# Fitting an antibody to a helical face and its flanking loops

How does an antibody grip a surface where oily side chains lie among hydroxyls, charges and exposed backbone? It has to cover the nonpolar parts without crowding them or stranding a polar group away from water. Here the surface belongs to a glycosyl transferase family 3 N-terminal domain-containing protein from unclassified candidate division NC10, possibly just one domain of it. All structures and binding effects below come from computation, not experiment.

Target sequence: MEENGIVELTRDEIVEMIERGAKHRLNMSARQLVEAYRSGRLENPGAVADLLAFASLLLESDPLFVPA

Starting antibody Fv: VH: QVQLQQSGPELVKPGASVKISCKASGYTITSYLLSWVKQRPGEGPEWIGRIHPKYGVSSSTGKFKDKATLTADKSSNTAYIHLSSLTSEDSAVYFCARLNSSLALDYWGQGTTLTVSS VL: DIQMTQSPASLSASVGEAVTITCRLSENTNNFIAWYQQKQGKSPQLLVYRASNLEEGVPSRFSGSGSGTQFSLKINSLQPEDFGTYYCQHWGLHPTTFGGGTKLEIK

In silico complex, binder last:
Amino acid sequence: MEENGIVELTRDEIVEMIERGAKHRLNMSARQLVEAYRSGRLENPGAVADLLAFASLLLESDPLFVPA
Amino acid sequence: QVQLQQSGPELVKPGASVKISCKASGYTITSYLLSWVKQRPGEGPEWIGRIHPKYGVSSSTGKFKDKATLTADKSSNTAYIHLSSLTSEDSAVYFCARLNSSLALDYWGQGTTLTVSS
Amino acid sequence: DIQMTQSPASLSASVGEAVTITCRLSENTNNFIAWYQQKQGKSPQLLVYRASNLEEGVPSRFSGSGSGTQFSLKINSLQPEDFGTYYCQHWGLHPTTFGGGTKLEIK
């Protein structure tokens, strides 16, 4: 069982890592990256495999995965 | 040489809990995500979940959310799965496996047989 | 959730024959498909990653192909050591899933 403070900080760190990587590599937000992944529109999914692995650690209900 | 060495077989009674270990050698466990897989006799593998050993953050399928707890200990280079409220449906071989940079499971532990019997 | 259908469930073939195993998904994917071989009593071994990339040390008679919703593993010129059970796997955010398996037996 994770402590409340640790879980919240870890979630925010994961999202930040995804945001920075997606912006740097693809000029995308984390939300745009997830949408492109889900729709099959990523040109080179291997180049962001590590960011996708981080996203897989978030709860399925996370706001990142909820359509805008 | 990367190796994942799991703890030995377990024979337990219904309602008990068990903790299975997966010790990594040849690499630092915090560098890769680690996954756990269940395989009942005569069946295919079933995904349980994954953990990032550096942060202790894990995710698992809804089926295993209340059954399995994934943890890791950086100092011993070891990951763990804790299975609770055991029933005969939990009798299976449990594997740990390392997730590589191509999102495939490149190294597997030898498996730990769990038998839940009255 | 992505549904995976692996076919055939079992297959009998002779040494020297070629066989093809397929894995069909309910949704288009980004080709994070892996194939594993499992011998009875052993852990699975990775053969192919990202649909078509052969893992180091795997014989060249194995090949993977496909994209989107359908993927295949082909084994050319079967050898005695190739008999066992084969699984496809899709890596996904939620969830990651295995196919039902194909048991490959000697004819």

Numbering runs sequentially along each chain. Every round edits the incumbent, the best design so far, and is judged against it.

## The heavy-chain and light-chain loops

What comes of heavy-chain V57L, in CDR-H2, together with light-chain T96I, in CDR-L3? Predicted affinity is lower, so the starting design stays. The longer leucine trades target T10 for target L9 and L57, while heavy-chain L33 loses its hold on target L57. Light-chain position 96 has no steady contact either way. The contacts alone do not say which edit costs more.

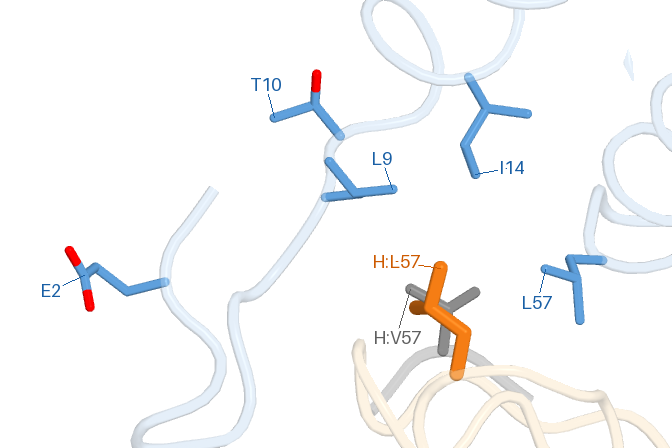
Heavy-chain V57L near target L9, T10 and L57, with the old side chain gray, the new one orange and target residues blue. The close-ups each come from a single predicted structure, whose polar contacts are dashed; the description keeps to bonds found in a majority of the models.

How about heavy-chain Y55T with light-chain N30G and F32Y, both in CDR-L1? Predicted affinity is far lower, and the antibody has no reliable placement. In the incumbent, light-chain N30 hydrogen-bonds to the backbone of target Y37, and light-chain F32 covers target Y37, P45, A49 and L52. Glycine cannot supply that side-chain bond, and tyrosine may push a hydroxyl into a nonpolar patch. Heavy-chain Y55, which grazes target M17 and F54, also loses its ring, so the cause stays open.

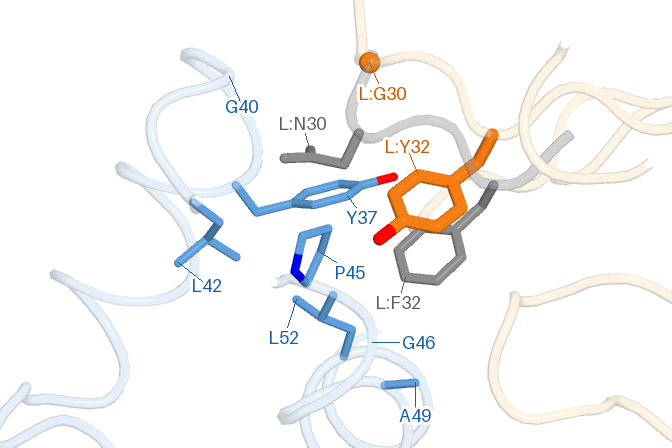
Light-chain F32Y and N30G beside target Y37, P45, A49 and L52.

Suppose the edits are heavy-chain S58P and L103E with light-chain F32L? The result is much lower predicted affinity and an uncertain binding position. Heavy-chain L103, in CDR-H3, normally rests on target A49, whose methyl group offers a charge nothing. Light-chain leucine may cover less of that patch than the ring does, and proline could bend CDR-H2 where heavy-chain S58 only brushes the target.

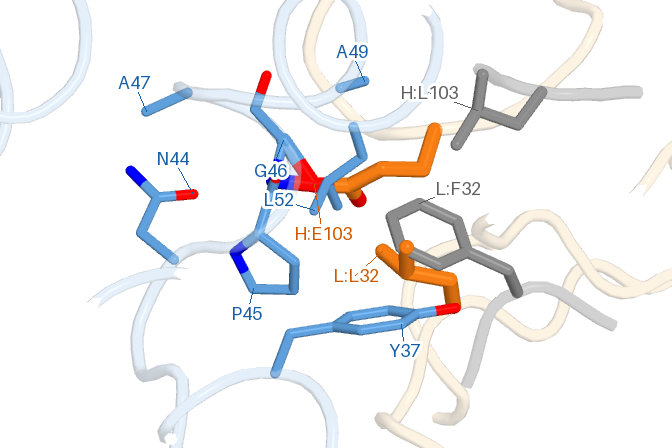
Light-chain F32L and heavy-chain L103E around target P45, G46, A49 and L52.

## CDR-H1, CDR-H2 and CDR-L3

What does heavy-chain L33F, in CDR-H1, do alone? Predicted affinity is higher, and this design becomes the incumbent. Leucine reaches only target L57, whereas phenylalanine also lies against target A53 and F54. The broad ring probably fills this nonpolar stretch of helix better, enough to outweigh heavy-chain H52 losing contact with target L57.

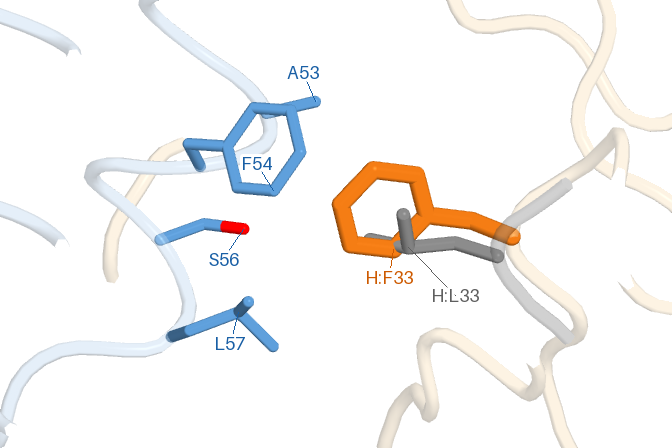
Heavy-chain L33F beside target A53, F54, S56 and L57.

Where do heavy-chain Y55K and S58A with light-chain H94Y lead? They give far lower predicted affinity, with no trustworthy model of the complex. In the incumbent, heavy-chain Y55 now sits against target V7, L9 and F54, an unpromising home for a charged lysine. Light-chain tyrosine replaces a histidine that bonds to the backbone of target S56 and L58, while heavy-chain S58 hardly meets the target. No edit can be blamed separately.

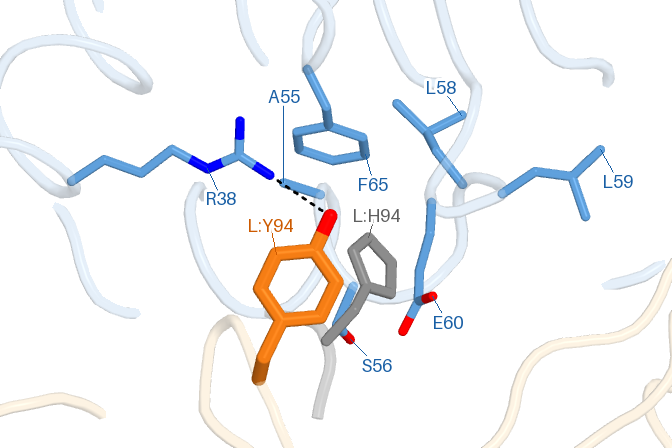
Light-chain H94Y near target S56, L58, E60 and F65.

What if heavy-chain Y55L accompanies light-chain L93Y? Predicted affinity is much lower, and no binding arrangement emerges with confidence. Light-chain L93 nestles among target Y37, L52, A55, S56 and F65, where tyrosine may be too bulky. On the heavy chain, leucine keeps position 55 nonpolar but gives up the flat ring.

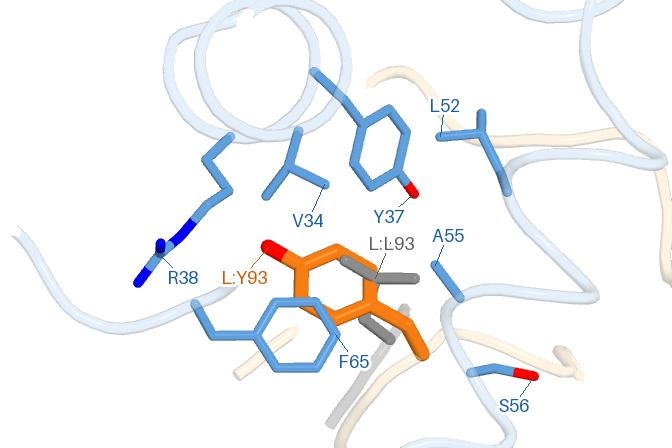
Light-chain L93Y among target Y37, L52, A55, S56 and F65.

And heavy-chain Y55L paired with heavy-chain L103V? Here too predicted affinity is far lower, leaving the antibody's position unresolved. Valine may fall short of target A49, and leucine may cover target V7, L9 and F54 poorly. Both edits preserve nonpolar character, which suggests that shape matters at one or both sites.

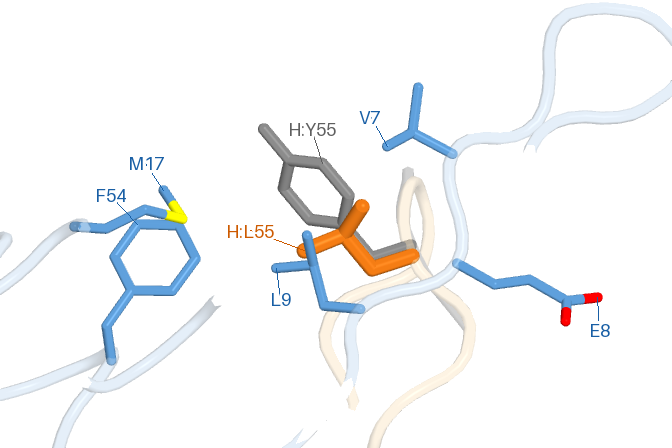
Heavy-chain Y55L, laid onto the earlier design's pose, near target V7, L9 and F54.

How does heavy-chain V57L fare with light-chain H94F? The pair has higher predicted affinity and is carried forward. Heavy-chain leucine adds target L9 to the valine's contact with target L57, although heavy-chain S59 stops touching the latter. Light-chain phenylalanine surrenders the histidine's backbone hydrogen bonds but lies against target S56, E60 and F65. Nonpolar coverage may repay those bonds. Since V57L also appears in the first round's setback, its value may depend on its surroundings, or H94F may supply the gain.

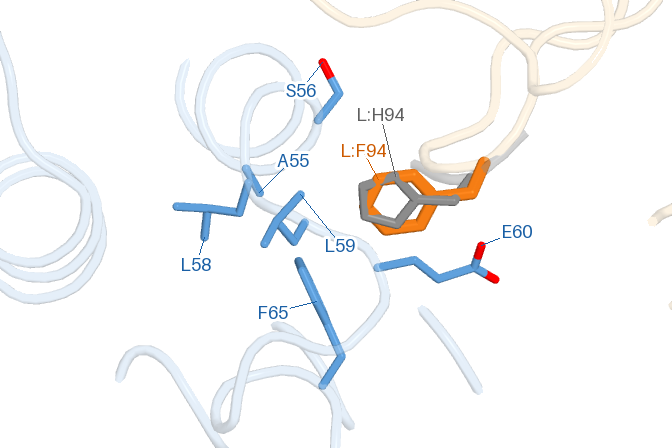
Light-chain H94F beside target S56, L58, E60 and F65.

## The light chain around target Y37, and its heavy-chain neighbors

What follows from heavy-chain L57P and S101F with light-chain N30D? Predicted affinity ends up far lower. Light-chain N30 hydrogen-bonds to the backbone of target Y37 and L42. Aspartate, lacking the amide's donor group, loses those backbone bonds and retains only target Y37, through a different hydrogen bond and packing. Heavy-chain proline merely skims target L9 and L57, and heavy-chain F101 reaches target A49 no better than serine. A new backbone bond between heavy-chain Y55 and target L9 does not rescue the design.

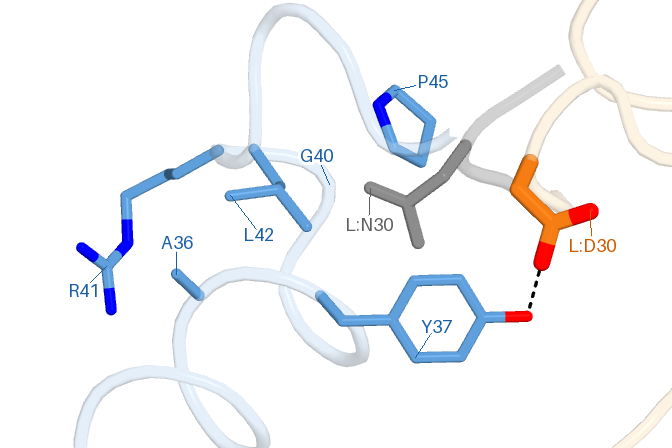
Light-chain N30D near target Y37, G40, L42 and P45.

What happens with light-chain N31G, L93I and P95S? Predicted affinity comes out higher, making this the new incumbent. Light-chain I93 keeps the leucine's contacts, including a backbone hydrogen bond to target Y37, and adds target L52. Light-chain F94 leaves target S56 and picks up target Y37 and R38. Light-chain positions 31 and 95 have no steady contact before or after, but glycine and serine may let the loops settle differently. The credit belongs to the set.

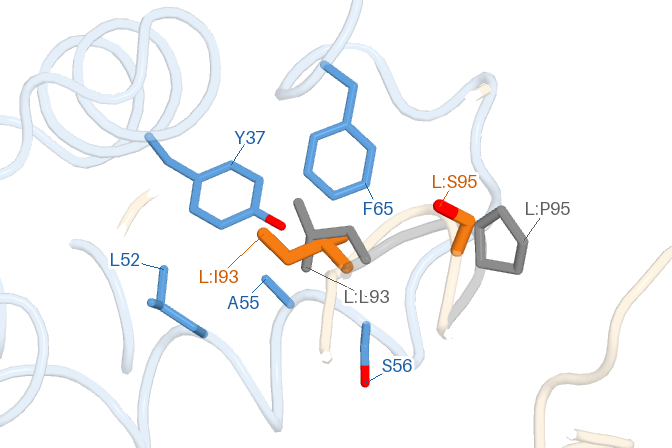
Light-chain L93I and P95S with target Y37, L52, A55, S56 and F65.

What is the effect of heavy-chain L57D alone? It leaves predicted affinity much lower, with no dependable docking position. The leucine lies between target L9 and L57. Aspartate there would probably have to shed water without finding a polar partner, while leaving both target leucines less covered.

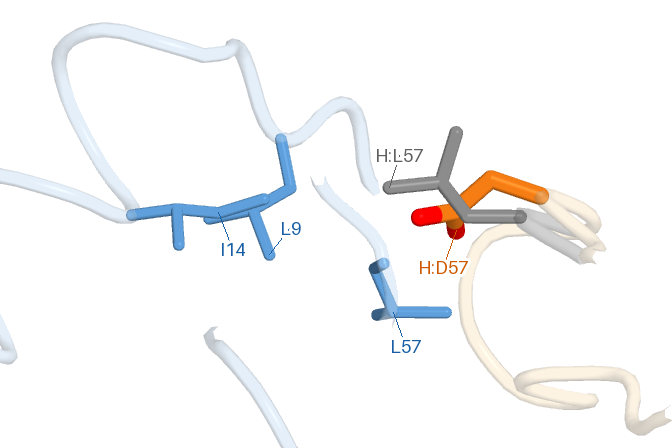
Heavy-chain L57D, laid onto the earlier design's pose, near target L9, I14 and L57.

How do heavy-chain R50N and light-chain N28L and T29Y work out together? Predicted affinity is lower. Heavy-chain arginine hydrogen-bonds to target S56, but the shorter asparagine makes no steady contact. Light-chain Y29 gains packing against target Y37, while light-chain L28 stays peripheral. Other contacts form, yet heavy-chain S59 and light-chain N30 lose their bonds to the backbone of target S56 and Y37, respectively. The lost polar anchors plausibly outweigh the additions.

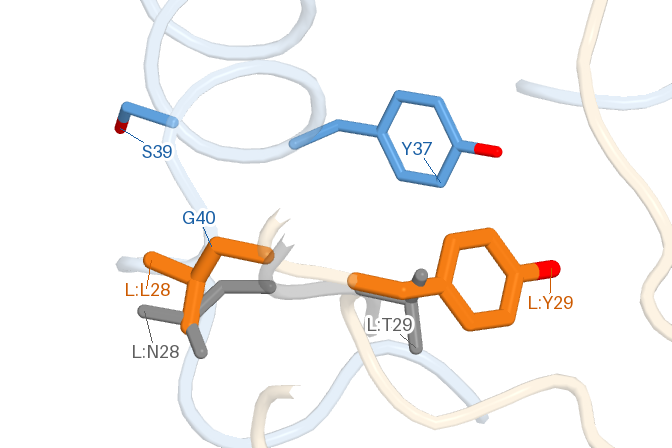
Light-chain N28L and T29Y near target Y37, S39 and G40.

## The heavy chain around target F54

What about heavy-chain F33L with heavy-chain Y55W? This combination has far lower predicted affinity. Leucine at 33 scarcely reaches target A53 and L57 and loses target F54, undoing an earlier gain. Tryptophan keeps target L9 and F54 but exchanges target V7 for M17, and heavy-chain K54 also loses target V7. With both edits present, tryptophan's own effect is uncertain.

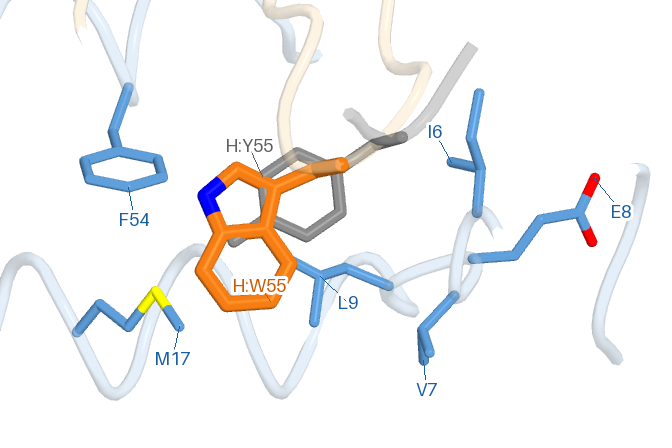
Heavy-chain Y55W among target V7, L9, M17 and F54.

What does heavy-chain Y55R bring by itself? Predicted affinity is much lower. Tyrosine's packing on target V7, L9 and F54 gives way to glancing contacts with target L9, E13, M17 and F54. Even with a glutamate nearby, the flexible, charged arginine seems a poor substitute for the ring. Heavy-chain K54 also lets go of target V7, and light-chain F94 of target Y37.

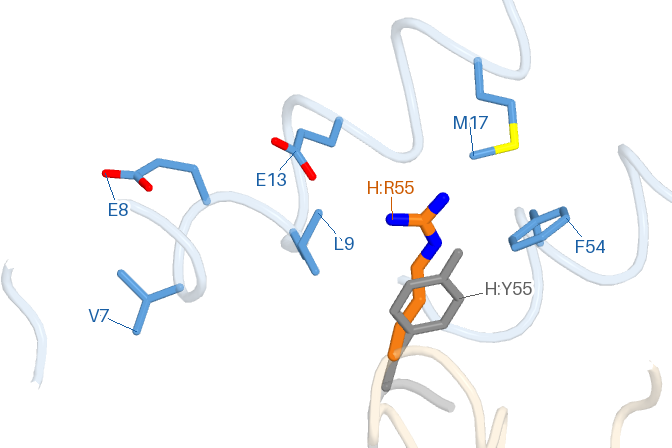
Heavy-chain Y55R near target V7, L9, E13, M17 and F54.

What results from heavy-chain F33I with light-chain I93L? The design's predicted affinity is far lower. Heavy-chain isoleucine keeps target A53 but misses target F54 and L57, and heavy-chain K54 and Y55 both lose target V7. Light-chain leucine touches the same residues as the isoleucine it replaces, though neighboring F94 loses target Y37. The missing heavy-chain ring is the likelier cause, but it is not tested alone here.

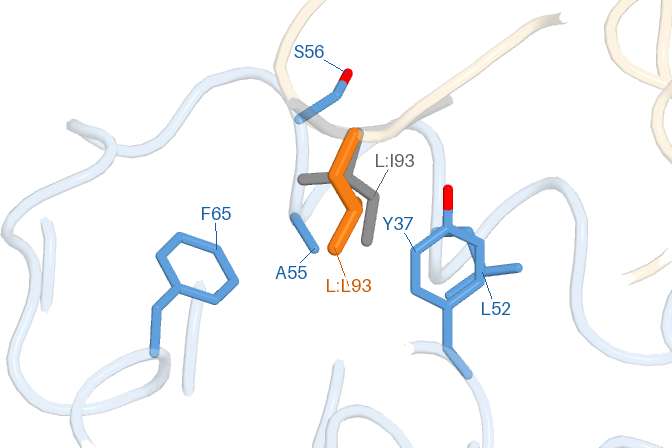
Light-chain I93L among target Y37, L52, A55, S56 and F65.

## The whole interface

The best design carries heavy-chain L33F and V57L with light-chain N31G, L93I, H94F and P95S. Its predicted affinity is far higher than the starting design's, and its interface is modelled with confidence.

Final antibody Fv: VH: QVQLQQSGPELVKPGASVKISCKASGYTITSYFLSWVKQRPGEGPEWIGRIHPKYGLSSSTGKFKDKATLTADKSSNTAYIHLSSLTSEDSAVYFCARLNSSLALDYWGQGTTLTVSS VL: DIQMTQSPASLSASVGEAVTITCRLSENTNGFIAWYQQKQGKSPQLLVYRASNLEEGVPSRFSGSGSGTQFSLKINSLQPEDFGTYYCQHWGIFSTTFGGGTKLEIK

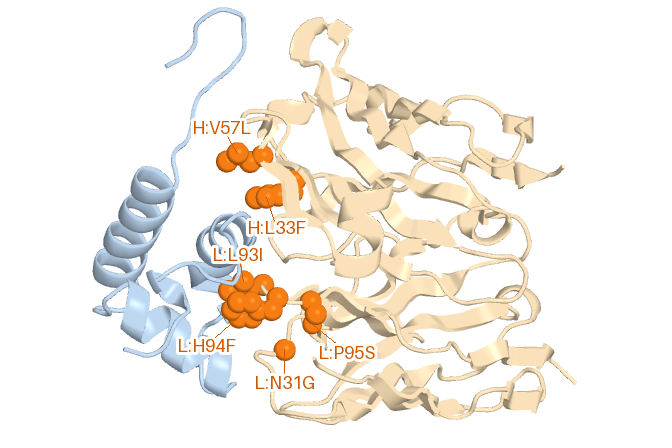
The final complex, with the target pale blue, the antibody pale orange and side chains that differ from the start as orange spheres.

So what does this target want? On the heavy chain, the predictions favor phenylalanine at 33 over target A53, F54 and L57, tyrosine at 55 against target V7, L9 and F54, and a nonpolar residue such as leucine at 57. These positions have the clearest evidence, because each is edited alone.

Grouped edits and modelled contacts support the rest less directly. Light-chain F32 and heavy-chain L103 give nonpolar cover around target A49. Light-chain W91, which is never varied, lies over target L52, A53 and S56, with an aliphatic side chain at light-chain 93 and phenylalanine at light-chain 94 alongside. Polar anchors complete the fit: heavy-chain R50 and S59 bond to target S56, and light-chain N30 to the backbone of target Y37 and L42.

The predictions disfavor charge at heavy-chain 55 or 57 and aliphatic replacements for the ring at heavy-chain 33. More tentatively, they argue against tyrosine at light-chain 93 and against removing the hydrogen-bond donors that reach target S56 and Y37.